A binder for this site on a MutT/Nudix family protein from Bacillales has to cover exposed leucine, phenylalanine and proline side chains while accommodating the charged residues and polar backbone groups among them. Every structure and outcome here is a computed assessment of the interface, and none comes from an experiment.

The target sequence is: MNAVNTIGCFTIVENDEGKILLVKRKDVPLWDLPGGRLDKHEHPETCAIREMKEETGYHVSIERKIGEYYQPDCRDMQYIYTGKLLGGEPLKEGDETAKIGWFHPSRLPLFMVPHRRKQINHFSKQPSTLIKETLITPYVIKLLRKRV

The starting design, a helical minibinder of 89 residues, is: MAETYEERFERAMRRAWRLLRERYRENPRLRRENPEEEFLAGFGEEDEEFDPDEAQSRLLELGRLQRRARREGRAVINLEELMEEVEEE

Predicted structure:
């Protein structure tokens, strides 16, 4: 049995033009899905909604979970949800967010957090069952950890 | 002569890593204080097959290392400026 160290909750929101909401992070200037780490005793859907509000200013309701993506090396679980935009005012800049933007899935930003492009592609295929996938740690990262 | 997204992505990522290597080569303090970051910057230089997941993972890991370096008062690279430079092409 693999113990999970961390859980991240991320939400795909699509507007009427078919564009996906993304956030550009301040600490690592990469585009990401709105989301973040689950707090202790927090329900995953609550986390997804909280992170959306904090990072973008938007209020969403969660429609469903489309996938669970697990990275065994760090025992990190990523839940990917779909959400419906309910309202709110878009933030220009947040504590962890440099900016937000709406992107067609066919023209995603070049510099994105790993695996987000794959996860958005899975969403675009309209899966009928929950996706469960193992995320692979790249060889260079494994080598880095051994150098010490 | 239209460039596909994948070709544009590969070109941008290779350029980003080339600029990173140059920054480490030119700044002994960065190298001395941040050996893990230097290792990432030097990995997979000119003749390796491109792997988009690896390229993105290296950038994320570099960012995490720089956040730690900043907390500890070590030298850091301005990643946002570097990525903006790459995107302007």
């Amino acid at each position: 049995m693999n113990a999970v160290n961390t859980i991240g909750c991320f939400t795909i929101v699509e507007n009427d033009e078919g564009k996906i909401l993304l956030v550009k992070r301040k600490d690592v200037p990469l585009w990401d899905l709105p989301g973040g780490r689950l707090d202790k005793h927090e329900h995953p859907e609550t986390c997804a909604i909280r992170e959306m509000k904090e990072e973008t200013g938007y209020h969403v309701s969660i429609e469903r979970k489309i996938g669970e993506y697990y990275q065994p090396d760090c025992r990190d679980m990523q839940y990917i949800y779909t959400g419906k935009l309910l309202g709110g005012e878009p933030l220009k800049e947040g504590d962890e967010t440099a900016k937000i933007g709406w992107f067609h899935p066919s023209r995603l930003p070049l510099f994105m957090v790993p695996h987000r492009r794959k996860q958005i592609n899975h969403f675009s295929k309209q899966p009928s069952t929950l996706i469960k996938e193992t995320l692979i740690t790249p060889y260079v990262i494994k080598l880095l950890r051994k150098r010490v | 002569m239209a460039e596909t997204y994948e070709e544009r992505f590969e070109r941008a990522m290779r350029r980003a890593w080339r600029l990173l290597r140059e920054r480490y080569r030119e700044n002994p303090r960065l190298r001395r204080e941040n050996p893990e970051e230097e290792f990432l910057a030097g990995f997979g230089e000119e003749d390796e097959e491109f792997d988009p997941d690896e390229a993105q993972s290296r950038l994320l890991e570099l960012g995490r290392l720089q956040r730690r370096a900043r907390r500890e008062g070590r030298a850091v690279i301005n990643l946002e400026e570097l990525m903006e430079e790459v995107e302007e092409e």

At the start, binder helix 1 lies against target Leu110, Phe111 and Arg117, and helix 3 meets the region around target Leu144. Helix 4 spans target Leu30, Pro114 and Val140, while helix 5 covers target Pro29 and Phe111. Each round mutates the working design, the best so far, and is judged against it.

Round 1 pairs Y5F with S57A, and the predicted effect is negative. Binder Tyr5 hydrogen bonds to target Arg117 and the backbone of Leu108 and Pro109. Phenylalanine still rests against target Leu110 and Arg117 but makes none of those bonds, while binder Ala57 only grazes target Pro138, where serine packed. The missing tyrosine hydroxyl is a plausible cause, though it is not tested alone.

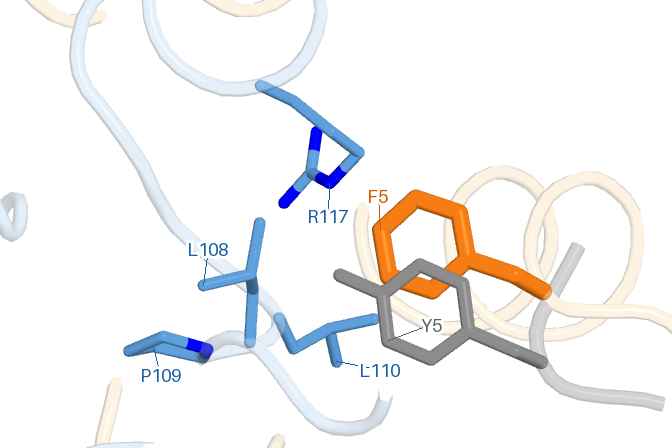
Y5F beside target Leu108, Pro109, Leu110 and Arg117, with the old side chain gray, the new one orange and target residues blue. In every panel, a dashed line is a polar contact in that particular model; a bond that most other predictions lack is treated as absent in the text.

In round 2, G42S and L60M make the modelled interaction stronger. Binder position 42 has no lasting target contact either way. Binder Met60 keeps leucine's contacts with target Leu30 and Pro114 and adds Val28, suggesting that a longer, flexible chain fits this nonpolar patch better. Salt bridges also form from binder Asp53 to target Lys118 and from binder Glu80 to target Lys24. Both mutations are kept.

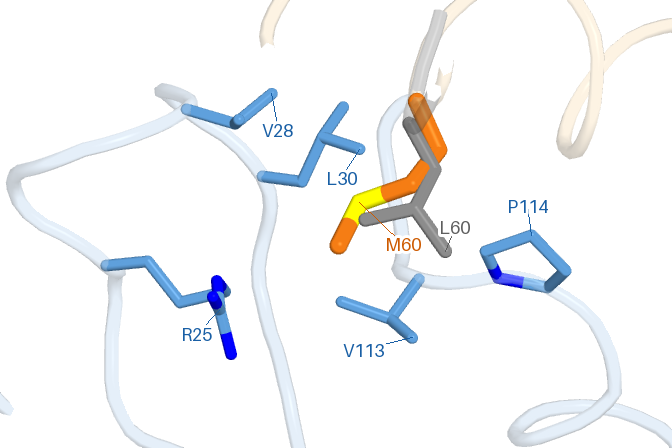
L60M among target Arg25, Val28, Leu30, Val113 and Pro114.

Round 3 combines F9R, D53E and M83F, with a positive predicted effect. Binder Arg9 retains the packing against target Leu110 and adds a hydrogen bond to its backbone, although it sits near the like charge of target Arg117. Binder Glu53 gives up the bridge to target Lys118, and binder Phe83 covers target Pro29 and Phe111 as methionine did. Elsewhere, binder Glu87 pairs with target Lys24 and binder Ala12 reaches target Phe111. The credit cannot be divided, and all three mutations enter the working design.

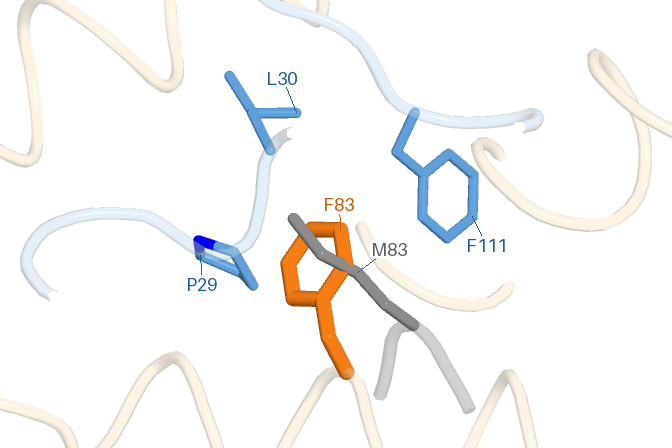
M83F with target Pro29, Leu30 and Phe111.

With E53D and M60L in round 4, the modelled interaction gets weaker. Binder Met60 now touches target Leu30, Val113 and Pro114, whereas leucine keeps only Pro114. Either acid at binder position 53 merely brushes the target, so reduced coverage at position 60 is the more evident explanation.

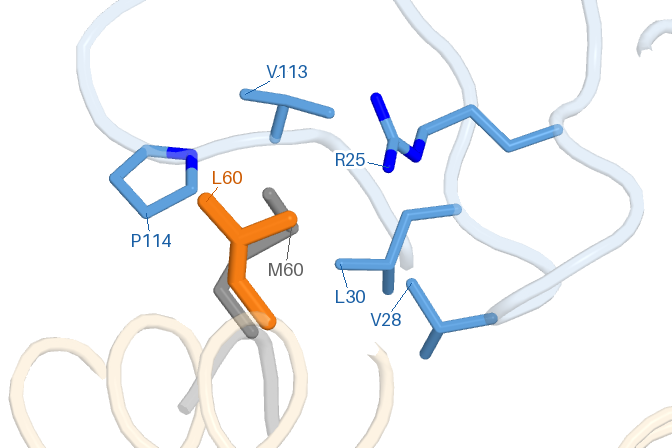
M60L with target Arg25, Val28, Leu30, Val113 and Pro114.

Round 5 introduces R8Q and V86A, and their predicted effect is negative. Binder Arg8 lies against target Leu110, which glutamine hardly reaches, and trimming binder Val86 removes its contact with target Phe111. Both mutations uncover the same hydrophobic stretch, and either could be responsible.

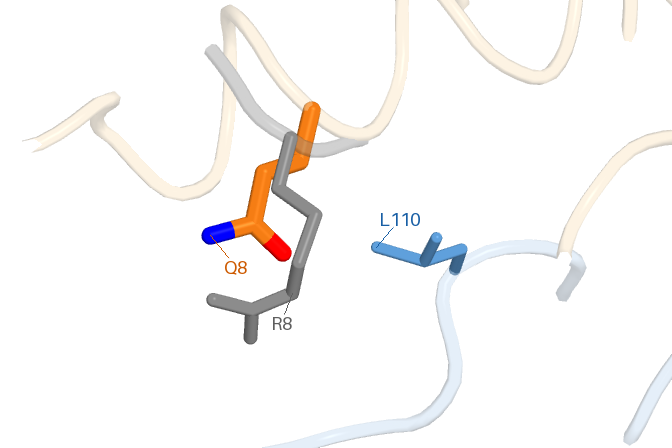
R8Q next to target Leu110.

Y5F and E61L, in round 6, leave the modelled interaction much weaker. Binder Phe5 again packs against the target without tyrosine's hydrogen bonds. Binder Leu61 contacts target Ile141 and Leu144 but cannot replace glutamate's salt bridge to target Arg145. Nonpolar contact apparently fails to repay the polar interactions lost.

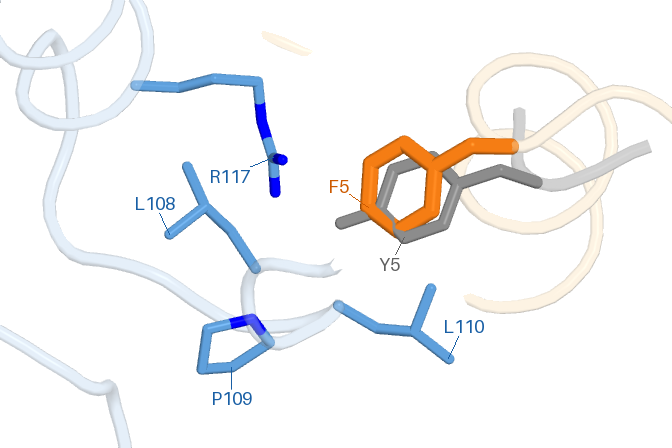
Y5F against target Leu108, Pro109, Leu110 and Arg117.

For R8V with R58W in round 7, the predicted effect is negative. Binder Val8 still touches target Leu110, and binder Trp58 keeps arginine's contact with target Val140 while adding Ile141. The contacts do not explain this result.

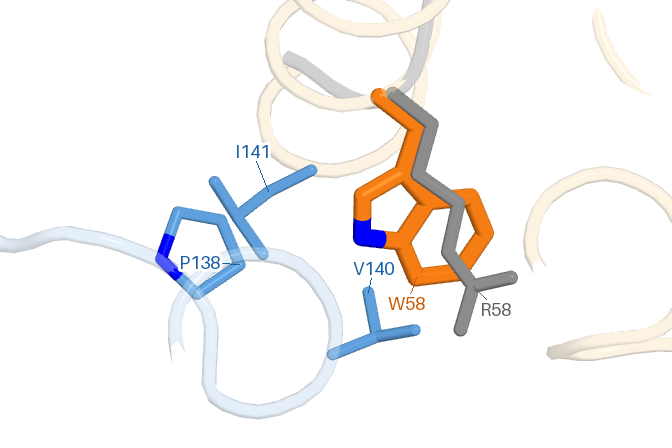
R58W near target Pro138, Val140 and Ile141.

Round 8 brings Y5V, R8M and E61W, which weaken the modelled interaction. Binder Val5 loses both the packing and the hydrogen bonds of tyrosine, and binder Met8 only skims target Leu110. Binder Trp61 spreads over target Ile141, Leu144 and Arg145 but forfeits the salt bridge. Any of these losses could contribute.

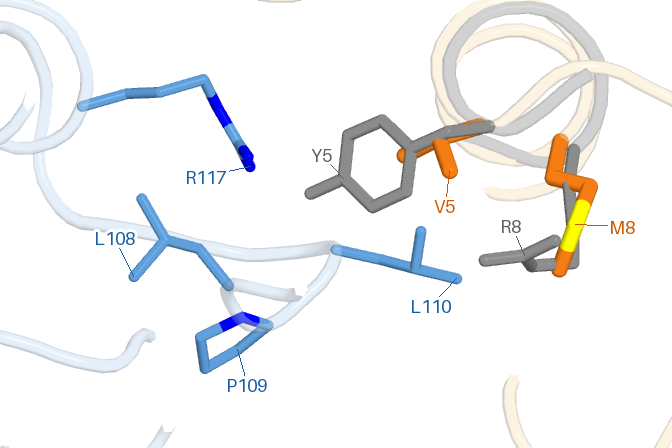
Y5V and R8M with target Leu108, Pro109, Leu110 and Arg117.

In round 9, R8N and E36V have a strongly negative predicted effect. Binder Asn8 stays against target Leu110, while binder Val36 loses glutamate's contact with target Leu144. Binder Phe39 and Leu40 also come away from target Val140 and Leu144, respectively. Helix 3 seems to loosen, but similar losses accompany milder setbacks, so the size of this one is unexplained.

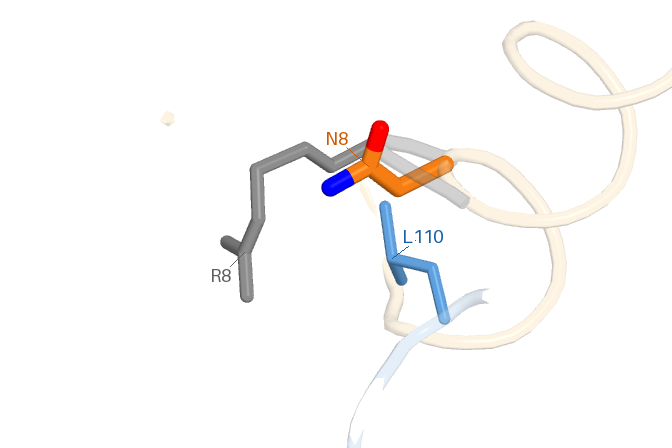
R8N beside target Leu110.

Round 10 tests M60Y and E80I, and the modelled interaction gets far weaker. Binder Tyr60 meets target Leu30, Val113 and Pro114 just as methionine does, and binder position 80 has only glancing contact before and after. Helix 3 loses contacts with target Val140 and Leu144. A rigid ring at position 60 may alter how the binder sits, though that is an inference.

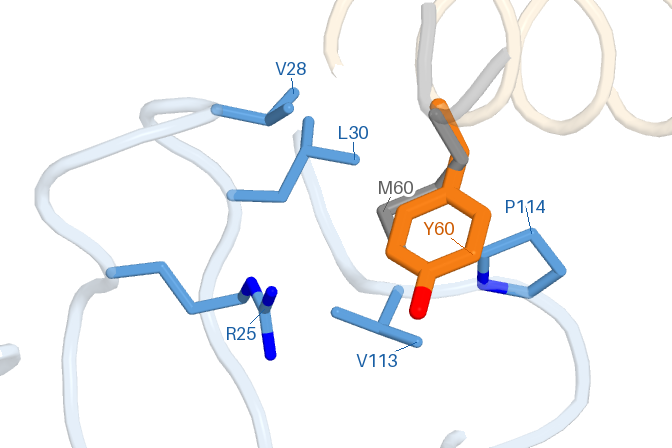
M60Y among target Arg25, Val28, Leu30, Val113 and Pro114.

F39D, M60L and E61L make up round 11, where the predicted effect is negative. Binder Asp39 lacks phenylalanine's packing against target Val140 and Leu144, and binder Leu60 no longer reaches target Val113. Binder Leu61 has no persistent contact, so the bridge to target Arg145 goes too. With losses at every mutated position, no single cause stands out.

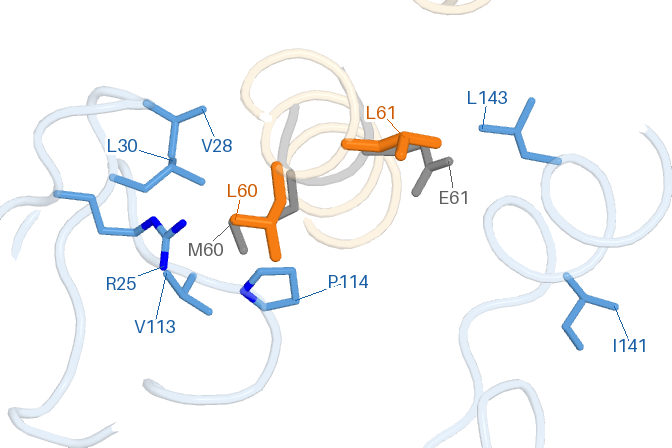
M60L and E61L with target residues including Leu30, Val113, Pro114 and Ile141.

Under Y5R, Q56R and G63A in round 12, the modelled interaction weakens sharply. Binder Arg5 abandons tyrosine's partners for target Arg107 and the backbone of Ser106. Binder Arg56 loses glutamine's hydrogen bond to the backbone of target Met112 and brings positive charge near target Arg117. Binder Ala63 settles against target Val28, but the binder as a whole shifts, plausibly through charge repulsion and the loss of tyrosine.

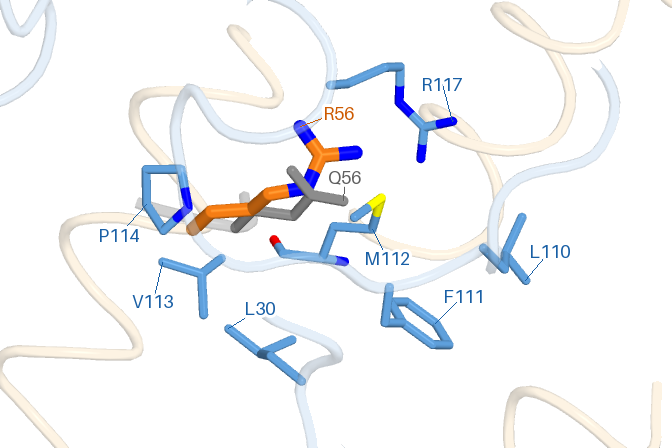
Q56R with target residues including Met112, Pro114 and Arg117.

Round 13 applies F39E and Q56A, and the predicted effect is positive. Binder Glu39 gives up the packing against target Val140 and Leu144, while binder Ala56 keeps target Pro114 but loses the bond to Met112. These losses do not explain an improvement. Binder Glu53, however, gains a hydrogen bond to the backbone of target His115, perhaps because a smaller residue at position 56 lets helix 4 settle differently. Both mutations are carried forward.

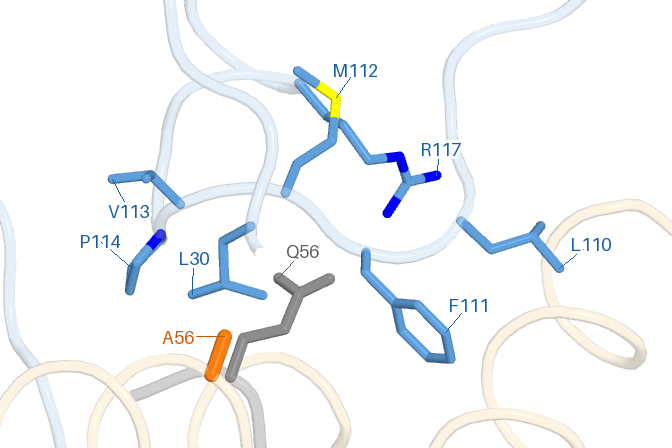
Q56A with target residues including Met112, Val113 and Pro114.

R9F and E36H follow in round 14, with a large negative predicted effect. Binder Arg9 now shows only its closeness to target Arg117, whereas phenylalanine lies against target Leu110 and Phe111. Binder position 36 scarcely meets target Arg147 in either form. The bridge from binder Glu87 to target Lys24 disappears, but the local contacts offer no reason for so large a setback.

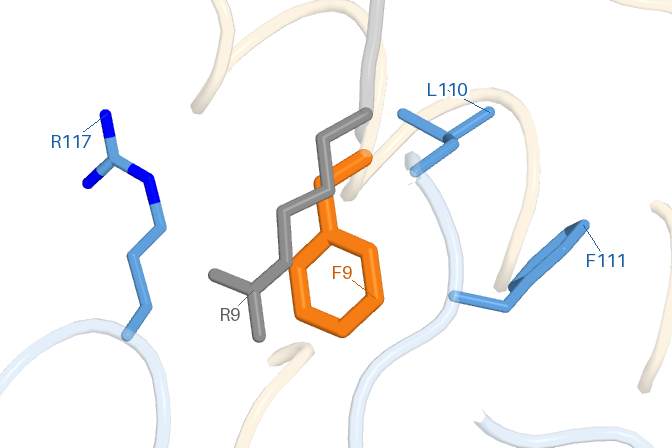
R9F facing target Leu110, Phe111 and Arg117.

In round 15, A16V and S57A leave the modelled interaction essentially unchanged. Binder Val16 reaches target Phe111, which alanine does not, and binder position 57 remains marginal near target Pro114. The extra packing brings no evident advantage, and neither mutation is kept.

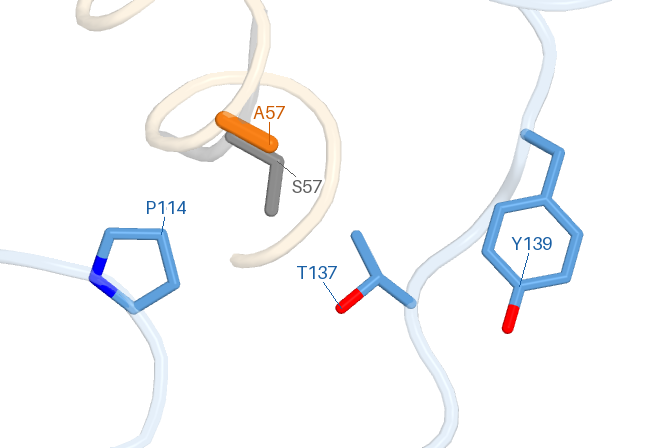
S57A near target Pro114, Thr137 and Tyr139.

Round 16 joins R9F, E53D and M60L, and the modelled interaction becomes much weaker. Binder Phe9 again covers target Leu110 and Phe111, binder Asp53 keeps the backbone bond to target His115, and binder Leu60 retains methionine's partners. A salt bridge from binder Glu6 to target Arg117 is lost, which may account for part of the decline.

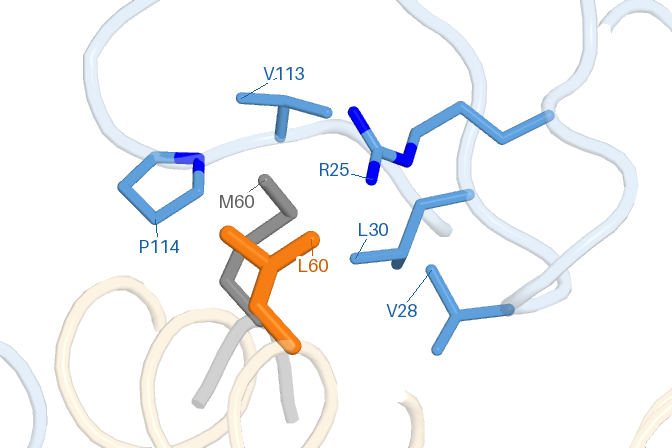
M60L beside target Arg25, Val28, Leu30, Val113 and Pro114.

For D47G and E80A in round 17, the predicted effect is about neutral. Binder position 47 lies in a loop without stable target contact. Binder Glu80 pairs with target Lys24 in the working design, while alanine only grazes target Pro29. That bridge appears dispensable, possibly because binder Glu87 engages the same lysine. The working design stays as it is.

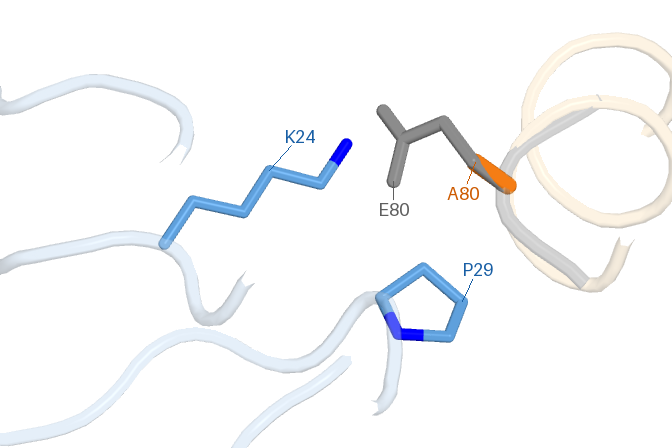
E80A with target Lys24 and Pro29.

The best design overall comes from round 13 and carries F9R, F39E, G42S, D53E, Q56A, L60M and M83F. Its modelled interaction is far stronger than that of the starting design, and its interface is predicted with confidence.

Its sequence is: MAETYEERRERAMRRAWRLLRERYRENPRLRRENPEEEELASFGEEDEEFDPEEAASRLMELGRLQRRARREGRAVINLEELFEEVEEE

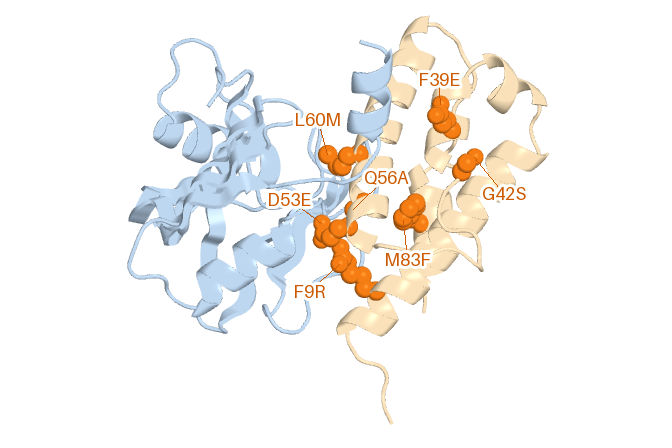
The whole final complex, with the target pale blue, the binder pale orange and side chains that differ from the start as orange spheres.

The predictions favor a binder centred on the target loops around Pro29 and from Pro109 to His115. At binder position 5 they favor tyrosine, which combines packing against target Leu110 with hydrogen bonds to the Pro109 backbone and Arg117. At binder position 60 they favor flexible methionine over target Leu30, Val113 and Pro114. Binder Arg8 covers target Leu110, and the nonpolar binder residues Ala12, Met13, Phe83 and Val86 surround target Phe111. The best design also has a small residue at position 56, a backbone bond from its Glu53 to target His115, and salt bridges from its Glu6, Arg67 and Glu87 to target Arg117, Asp27 and Lys24, respectively. Packing by helix 3 near target Leu144 appears optional.

Because mutations always come in groups, preferences at single positions remain inferences. Still, the predictions disfavor every variant that replaces binder Tyr5, Arg8, Arg9 or Met60, even though the contacts do not establish why Arg9 is preferred. They also suggest caution with arginine at binder position 56, and they give no support to swapping charged residues at binder positions 58 and 61 for hydrophobic ones simply to add packing.